Interviewer: What surface of the bacterial chemotaxis protein CheW does this 63-residue minibinder cover?

Target: MEGQYRYIEPPMRFSTSGGNMAGDAIHKSDLILDEIKRRRTRERTTVDVEDRKVKLVIFTLAGNCFAFCGKDVKKILPVPRIYAVPGSPDFILGVIHERGDVESVIAINAFLGLPELARTQSNRIAVAEGGGMRSGIMLEAILDVIDLPESAIKPPLPTLDRSRRELVTGETAHGDRNVTLLDIGNIFGRMAV

Starting binder: PPSLSSSSISFRLLLKVLSKNFGKGGKDAEARAIVKAARKVEKSDSEAAIEEFMRVLAEIADQ

A model of the two together, with the target as the first chain:
């Protein structure tokens, strides 16, 4: 079973299971159908705020914490051989041949005002889509994949300069660290200019 | 609209970036071959186009 760093096994979930329906078992089919309908309606009205969870892929670049929305990340790969594309800009690291497909790989460090990444065995490639474009993105390390309420994502910090603010969707916390949520579509759009 | 698969979508970003850089300097036969092969992948996303693109890169890398 998965350990703490993947998700926490919740002993308290086991203590809260099991409703008692002994008093109302007589009209089981009607009560079940009505409850399903009420749950769908309640979930749309009340739960949209609470069930609107977003999955975040939390990673580092140059020791700083960032995230992508999980819906934008199609897969995460260990770094295979990268084939350079001669004459390309420095942020194009090259291409990889993955499962019969070819995927470009980019570094986003310079667009965030960060130094280049050192190559380590912890590096990962996140294959991401946004703005009608797709590319692998070189990451320093993956820290976690979590679900959190959308309301936990705060607006971007006002201290970001204007050019970087356009690449940022918001801010949140993970432990005692600030995490900057990045906009994949805007990153790819900046690079295609 | 063109058929968009994972390789075709991936090459859309690469092609926009390369076309800007190579088109302006436009004299390197290797750069033209790379862009030409990448356009075929973007258009068709066929195994043949992907293999041609990888062959072009491998030939240039071996130089």
């Amino acid at each position: 079973m998965e350990g703490q760093y993947r998700y926490i096994e919740p002993p308290m979930r086991f203590s809260t299971s099991g409703g008692n329906m002994a008093g109302d078992a007589i009209h089981k089919s009607d009560l079940i159908l009505d409850e399903i309908k009420r749950r769908r309606t309640r979930e749309r009205t009340t739960v949209d705020v609470e069930d609107r969870k977003v999955k975040l892929v939390i990673f580092t670049l140059a020791g700083n914490c960032f995230a992508f929305c999980g819906k934008d990340v199609k897969k995460i790969l260990p770094v295979p051989r990268i084939y350079a594309v001669p004459g390309s800009p420095d942020f194009i690291l090259g291409v990889i041949h993955e499962r019969g497909d070819v995927e470009s790989v980019i570094a986003i460090n310079a667009f965030l005002g960060l130094p280049e990444l050192a190559r380590t065995q912890s590096n990962r490639i996140a294959v991401a889509e946004g703005g009608g474009m797709r590319s692998g993105i070189m990451l320093e390390a993956i820290l976690d994949v979590i679900d959190l309420p959308e309301s936990a994502i705060k607006p971007p910090l006002p201290t970001l300069d204007r050019s970087r603010r356009e690449l940022v969707t918001g801010e949140t916390a993970h432990g005692d660290r600030n995490v900057t949520l990045l906009d994949i579509g805007n990153i790819f759009g900046r690079m295609a200019v | 609209p063109p058929s968009l698969s994972s390789s075709s979508i991936s090459f859309r970003l690469l092609l926009k970036v390369l076309s800007k850089n190579f088109g302006k300097g436009g004299k390197d036969a290797e750069a033209r071959a790379i862009v030409k092969a990448a356009r075929k992948v973007e258009k068709s996303d066929s195994e043949a186009a992907i293999e041609e693109f990888m062959r072009v890169l491998a030939e240039i890398a071996d130089q």

Designer: A largely hydrophobic patch with polar edges. Binder helix 1 runs from the target's D101 and R134 past M133 and I92 to P89, helix 2 touches P86, and helix 3 covers Y83, V95 and V102. All structures and outcomes here are model predictions, untested by experiment.

Interviewer: With that as the template, does R12→F + L13→F + I34→M raise, lower or preserve binding?

Designer: It lowers predicted binding. F12 gives up arginine's hydrogen bond to the target's G132 backbone, F13 trades F188 and A192 for M191, and M34 keeps P86 but loses V85. The blame could lie with any of them.

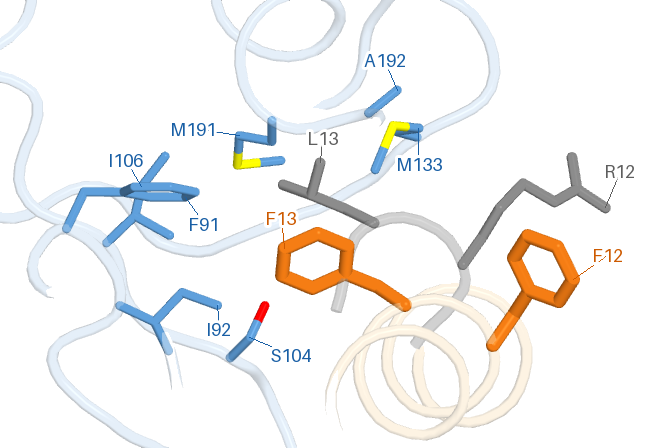
L13→F and R12→F near target I106, M133 and M191, with old side chains gray, new ones orange and target residues blue. Only one of the repeated predictions is pictured each time, with dashes for its possible hydrogen bonds; a bond that most other predictions lack is treated as absent in the text.

Interviewer: Is binding lost with S10→T + L14→W + F53→I?

Designer: Yes, modelled binding declines, and the pose shifts. T10 swaps serine's hydrogen bonds with target E103 and S104 for one to the R134 backbone. Bulky W14 moves from I92 to V85 and V95, while I53 loses the ring's contact with V95 and V102.

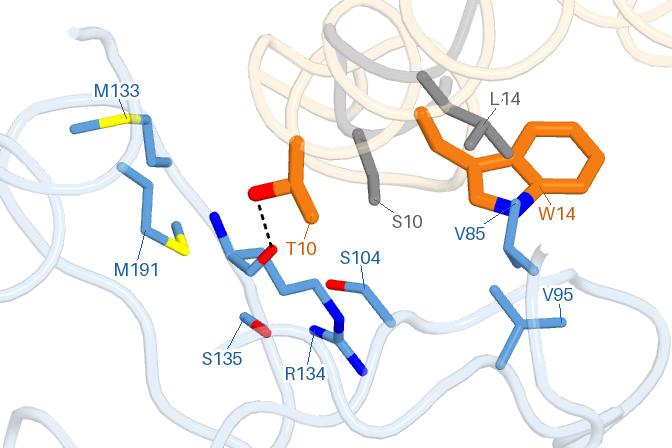
S10→T and L14→W near target V85, V95 and S104, with the old binder laid onto the new pose.

Interviewer: Good or bad for binding: S10→T + F22→A + I60→Y?

Designer: Bad, by prediction. T10 touches target S104 but again lacks serine's hydrogen bonds, so its extra methyl may fit poorly. Little A22 no longer reaches G87, and Y60 simply stays against P86.

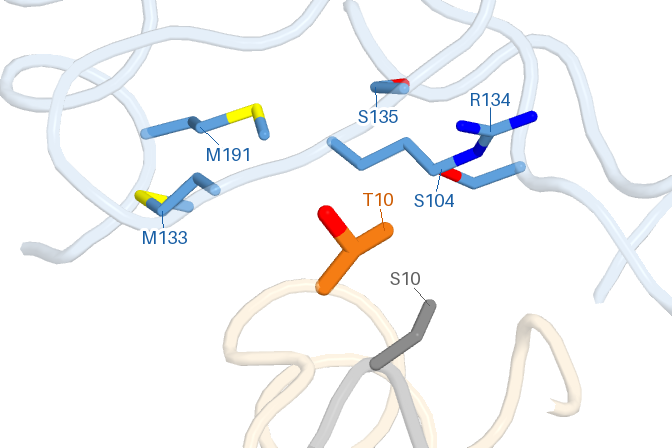
S10→T near target S104 and R134, with the old binder laid onto the new pose.

Interviewer: Does I9→Y + V17→F + I60→M raise binding?

Designer: It doesn't; computed binding falls. Y9 loses target R134, F17 loses F91, and M60 keeps P86. Binder S6 and S7 also stop bonding to D101, so the new rings may unsettle helix 1.

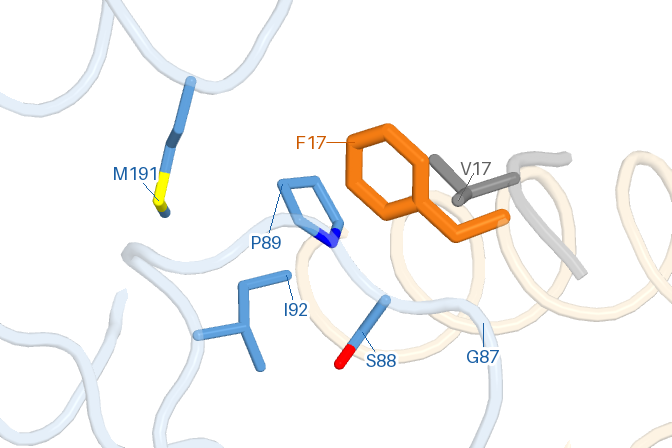
V17→F near target P89, I92 and M191, with the old binder laid onto the new pose.

Interviewer: What happens when the binder carries K16→F + K20→V + N21→E + I60→Y?

Designer: Binding probably deteriorates. The template residues touch target A192, V193, P89 and P86 respectively, and valine cannot replace lysine's hydrogen bond to the V193 backbone. This variant has no reliable pose, though, so the cause stays unclear.

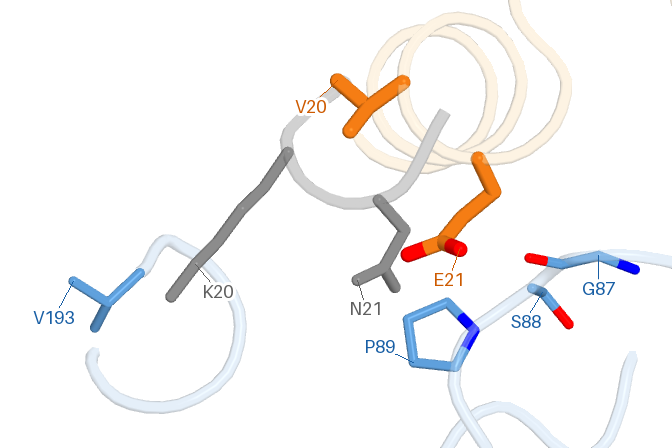
N21→E and K20→V near target P89 and V193.

Interviewer: Does I9→V + L18→E + I50→L raise, lower or preserve binding?

Designer: It lowers predicted binding sharply, again without a trustworthy pose. Positions 9 and 50, against target M133 and V102, stay hydrophobic. Putting a charge where L18 meets V85 and S88 is my main suspect.

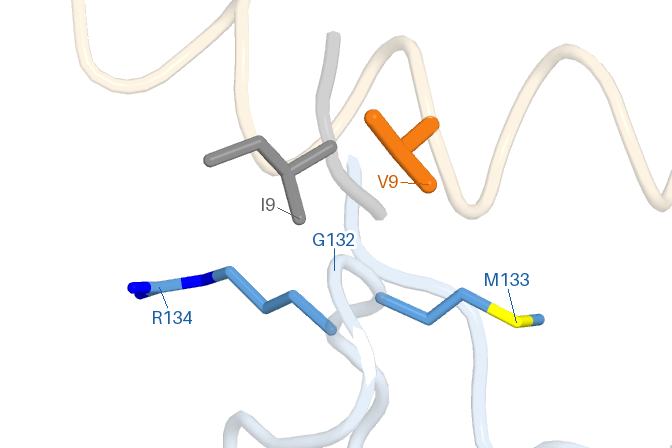
I9→V near target M133 and R134.

Interviewer: Is binding lost with S10→N + L18→F + F22→W?

Designer: Yes, it is expected to decline. N10 still bonds to target E103 but exchanges the S104 backbone for that of V102. F18 loses S88 and W22 loses G87, so larger rings buy nothing along this loop.

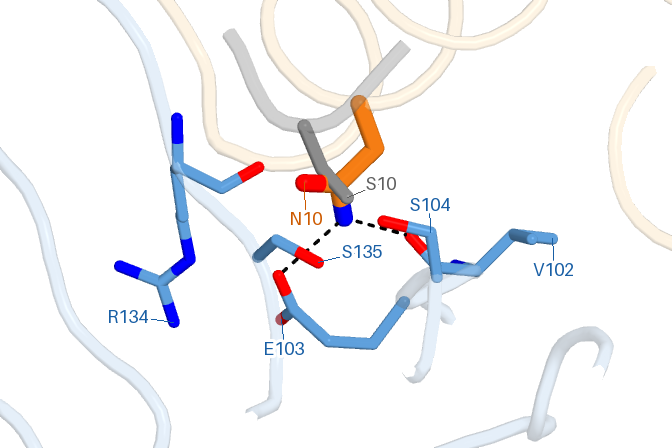
S10→N near target V102, E103 and S104.

Interviewer: Good or bad: F11→M + V17→I + N21→Y?

Designer: Very good in the model, and this becomes the template. I17 keeps target P89, F91 and I92, and its extra carbon reaches M191. M11 stays on V102, and Y21 offers P89 an aromatic ring in place of an amide. Fuller hydrophobic packing plausibly helps, though the mutations share the credit.

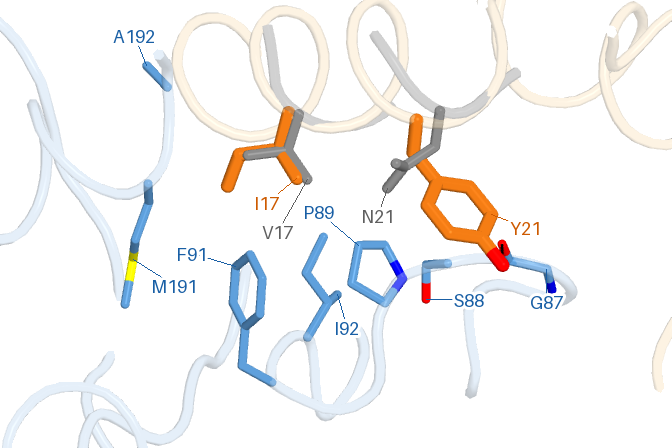
V17→I and N21→Y near target P89, F91, I92 and M191.

Interviewer: Does S6→A + I9→V + L13→F + A58→E raise binding?

Designer: It does, by prediction, and all are carried forward. F13 adds target I106, S135 and M191 to leucine's M133 and F188. On helix 3, E58 forms a salt bridge with R81 and rests against Y83. A6 gives up the bond to D101, while V9 keeps isoleucine's contacts. F13 and V9 appear in earlier losing variants, so their context evidently matters.

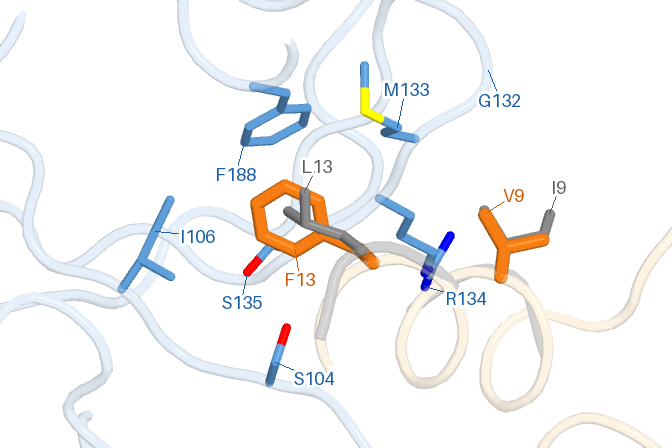
L13→F and I9→V near target I106, M133, R134 and F188.

Interviewer: What happens with L14→W + F53→L + I60→Y?

Designer: Binding probably weakens. W14 again leaves target I92 for V85 and V95, L53 loses V95, and Y60 leaves P86. Binder I17 also slips off P89 and F91, suggesting that tryptophan crowds this region.

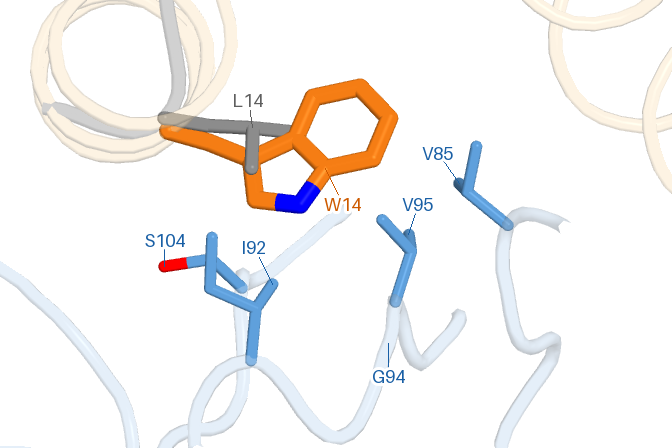
L14→W near target V85, I92 and V95.

Interviewer: Does F13→Q + K16→I + Y21→V raise, lower or preserve binding?

Designer: It lowers computed binding greatly. Polar Q13 bonds to the target's R134 backbone but abandons I106, F188 and M191. I16 loses A192, and V21 loses the tyrosine's contact with F91. A new hydrogen bond seems poor compensation for that much packing.

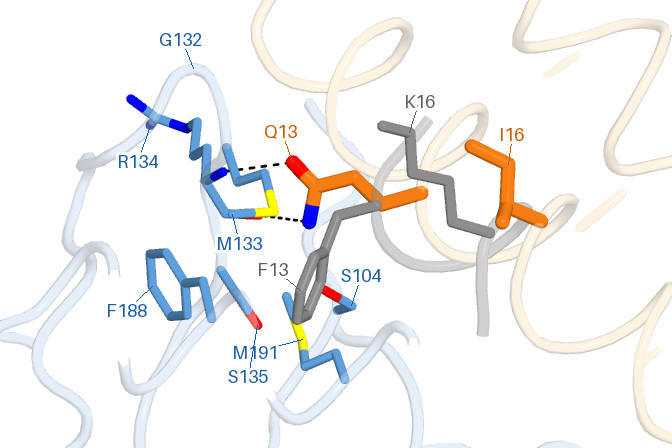
F13→Q and K16→I near target M133, R134, F188 and M191.

Interviewer: Is binding lost with F22→Y + A33→R + M54→L?

Designer: No, the prediction is a gain, making this the template. Y22 stays on target G87 and adds a hydrogen bond to the P86 backbone, a plausible use of its hydroxyl. L54 keeps Y83 and H97 but loses V95. Position 33 makes no lasting target contact before or after.

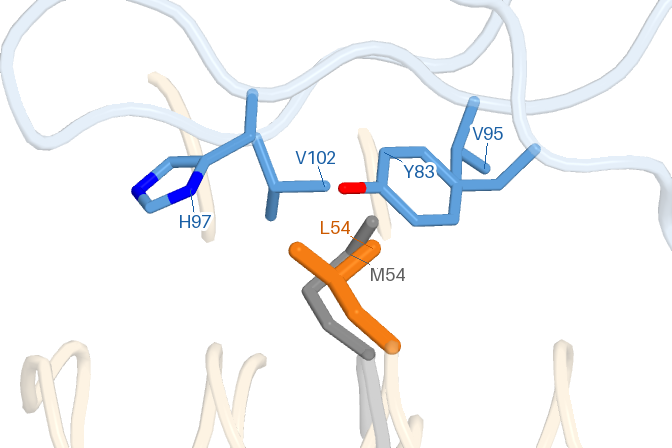
M54→L near target Y83, V95 and H97.

Interviewer: Good or bad: A6→M + K16→H + L54→M?

Designer: Bad, the model says. M6 still touches target R134, H16 adds a bond to the A192 backbone, and M54 regains V95. These contacts don't explain the decline.

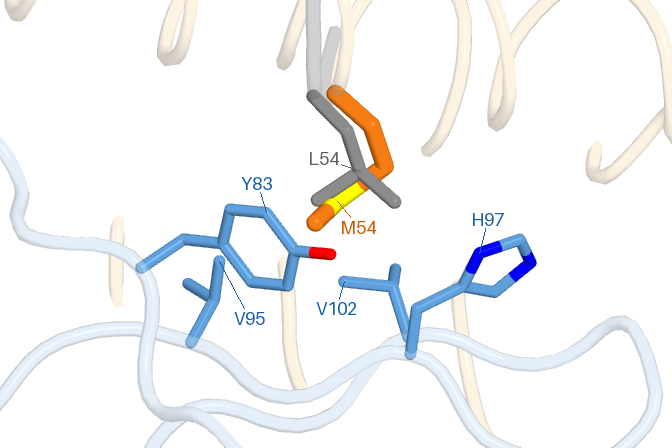
L54→M near target Y83, V95 and H97.

Interviewer: Does Y21→M + E47→R + L54→R + L57→F raise binding?

Designer: It doesn't; predicted binding drops steeply. M21 loses target F91, R47 loses glutamate's hydrogen bond to H97, and R54 loses Y83. F57 adds Y83 and V95 to V85, but binder I50 leaves H97 and V102. Positive charge may suit this mostly nonpolar patch poorly.

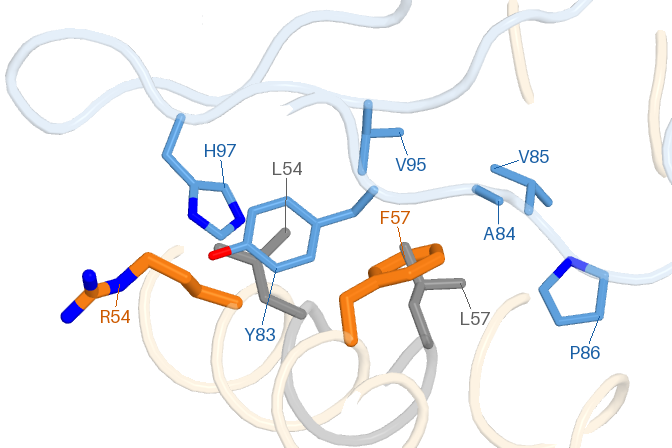
L57→F and L54→R near target Y83, V85, V95 and H97.

Interviewer: What happens with F13→W + L18→I + I34→V + L54→K?

Designer: Binding probably deteriorates badly. W13 keeps phenylalanine's contacts and bonds to the target's F188 backbone, and V34 stays on P86. However, I18 only grazes V85 and S88, and K54 loses Y83. Binder I50 again comes away, echoing the variant with arginine at 54.

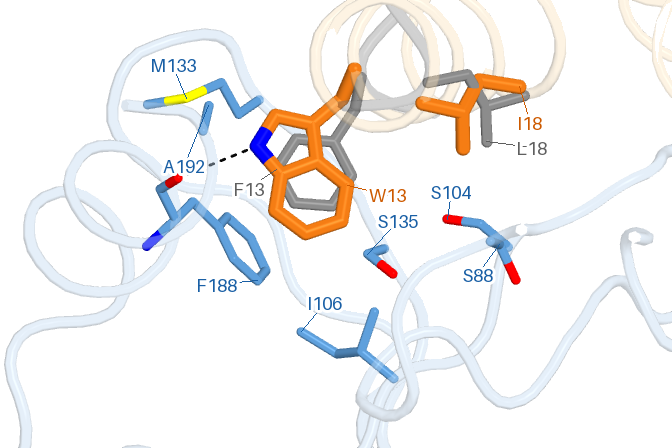
F13→W and L18→I near target S88, M133 and F188.

Interviewer: Does A6→P + S7→T + E30→N raise, lower or preserve binding?

Designer: It roughly preserves modelled binding, so the template stands. P6 stays on target R134, and T7 keeps the V102 backbone bond while adding one to D101. Position 30 has no stable target contact either way. This edge seems tolerant.

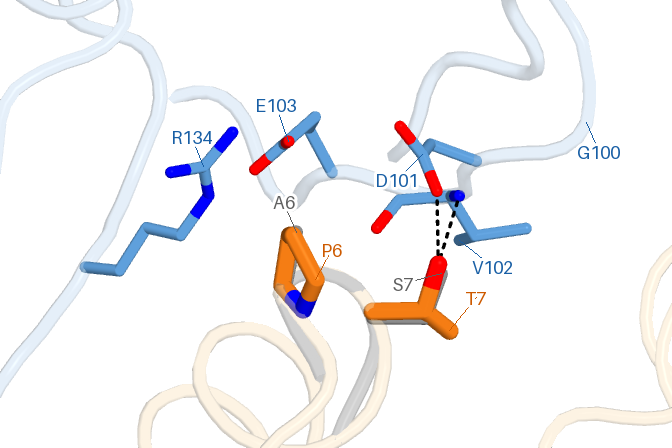
S7→T and A6→P near target D101, V102 and R134.

Interviewer: Is binding lost with I17→Y + Y21→W + E58→A?

Designer: Yes, a large decline is predicted. Y17 keeps isoleucine's partners, but W21 loses target F91, and A58 forfeits the R81 salt bridge and Y83. Binder S10 also loses its bonds to S104, so the larger rings may displace helix 1.

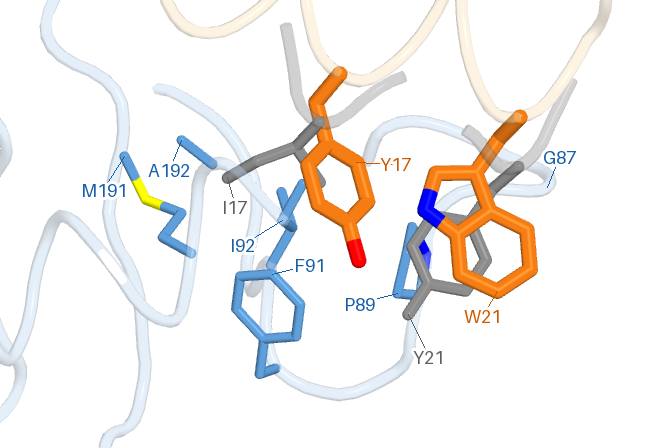
I17→Y and Y21→W near target P89, F91, I92 and M191.

Interviewer: Which design comes out best?

Designer: The template formed by adding F22→Y + A33→R + M54→L, which is predicted to bind far better than the start, with a confidently modelled interface.

Final binder: PPSLSASSVSMRFLLKILSKYYGKGGKDAEARRIVKAARKVEKSDSEAAIEEFLRVLEEIADQ

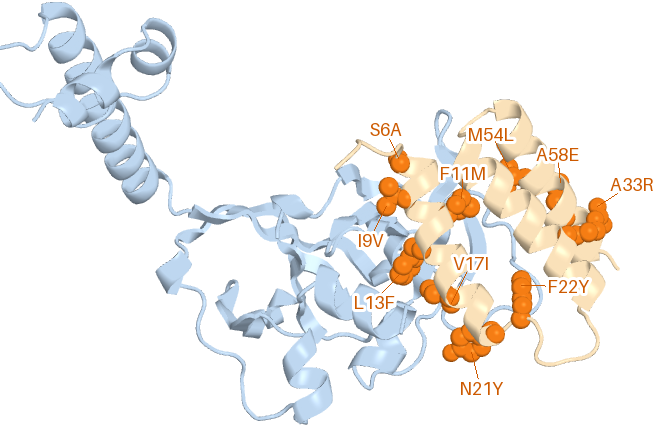
The final complex, with the target pale blue, the binder pale orange and side chains that differ from the start as orange spheres.

Interviewer: So what does this target want from a binder?

Designer: The predictions favor well-fitted hydrophobic side chains along helix 1: F13 among target I106, M133 and F188, L14 on I92, I17 between F91 and M191, L18 on V85, and Y21 over P89 and F91. On helix 3 they favor nonpolar I50, F53 and L54 across V102, V95 and Y83. The favored polar anchors are small S10 bonding to E103 and S104, Y22 to the P86 backbone, and E58 paired with R81.

They disfavor variants with charge at binder positions 18 or 54, glutamine at 13, tryptophan at 14, aromatic rings at 17, or replacements for S10 or F53. Because mutations always come in groups, these are inferences about each position.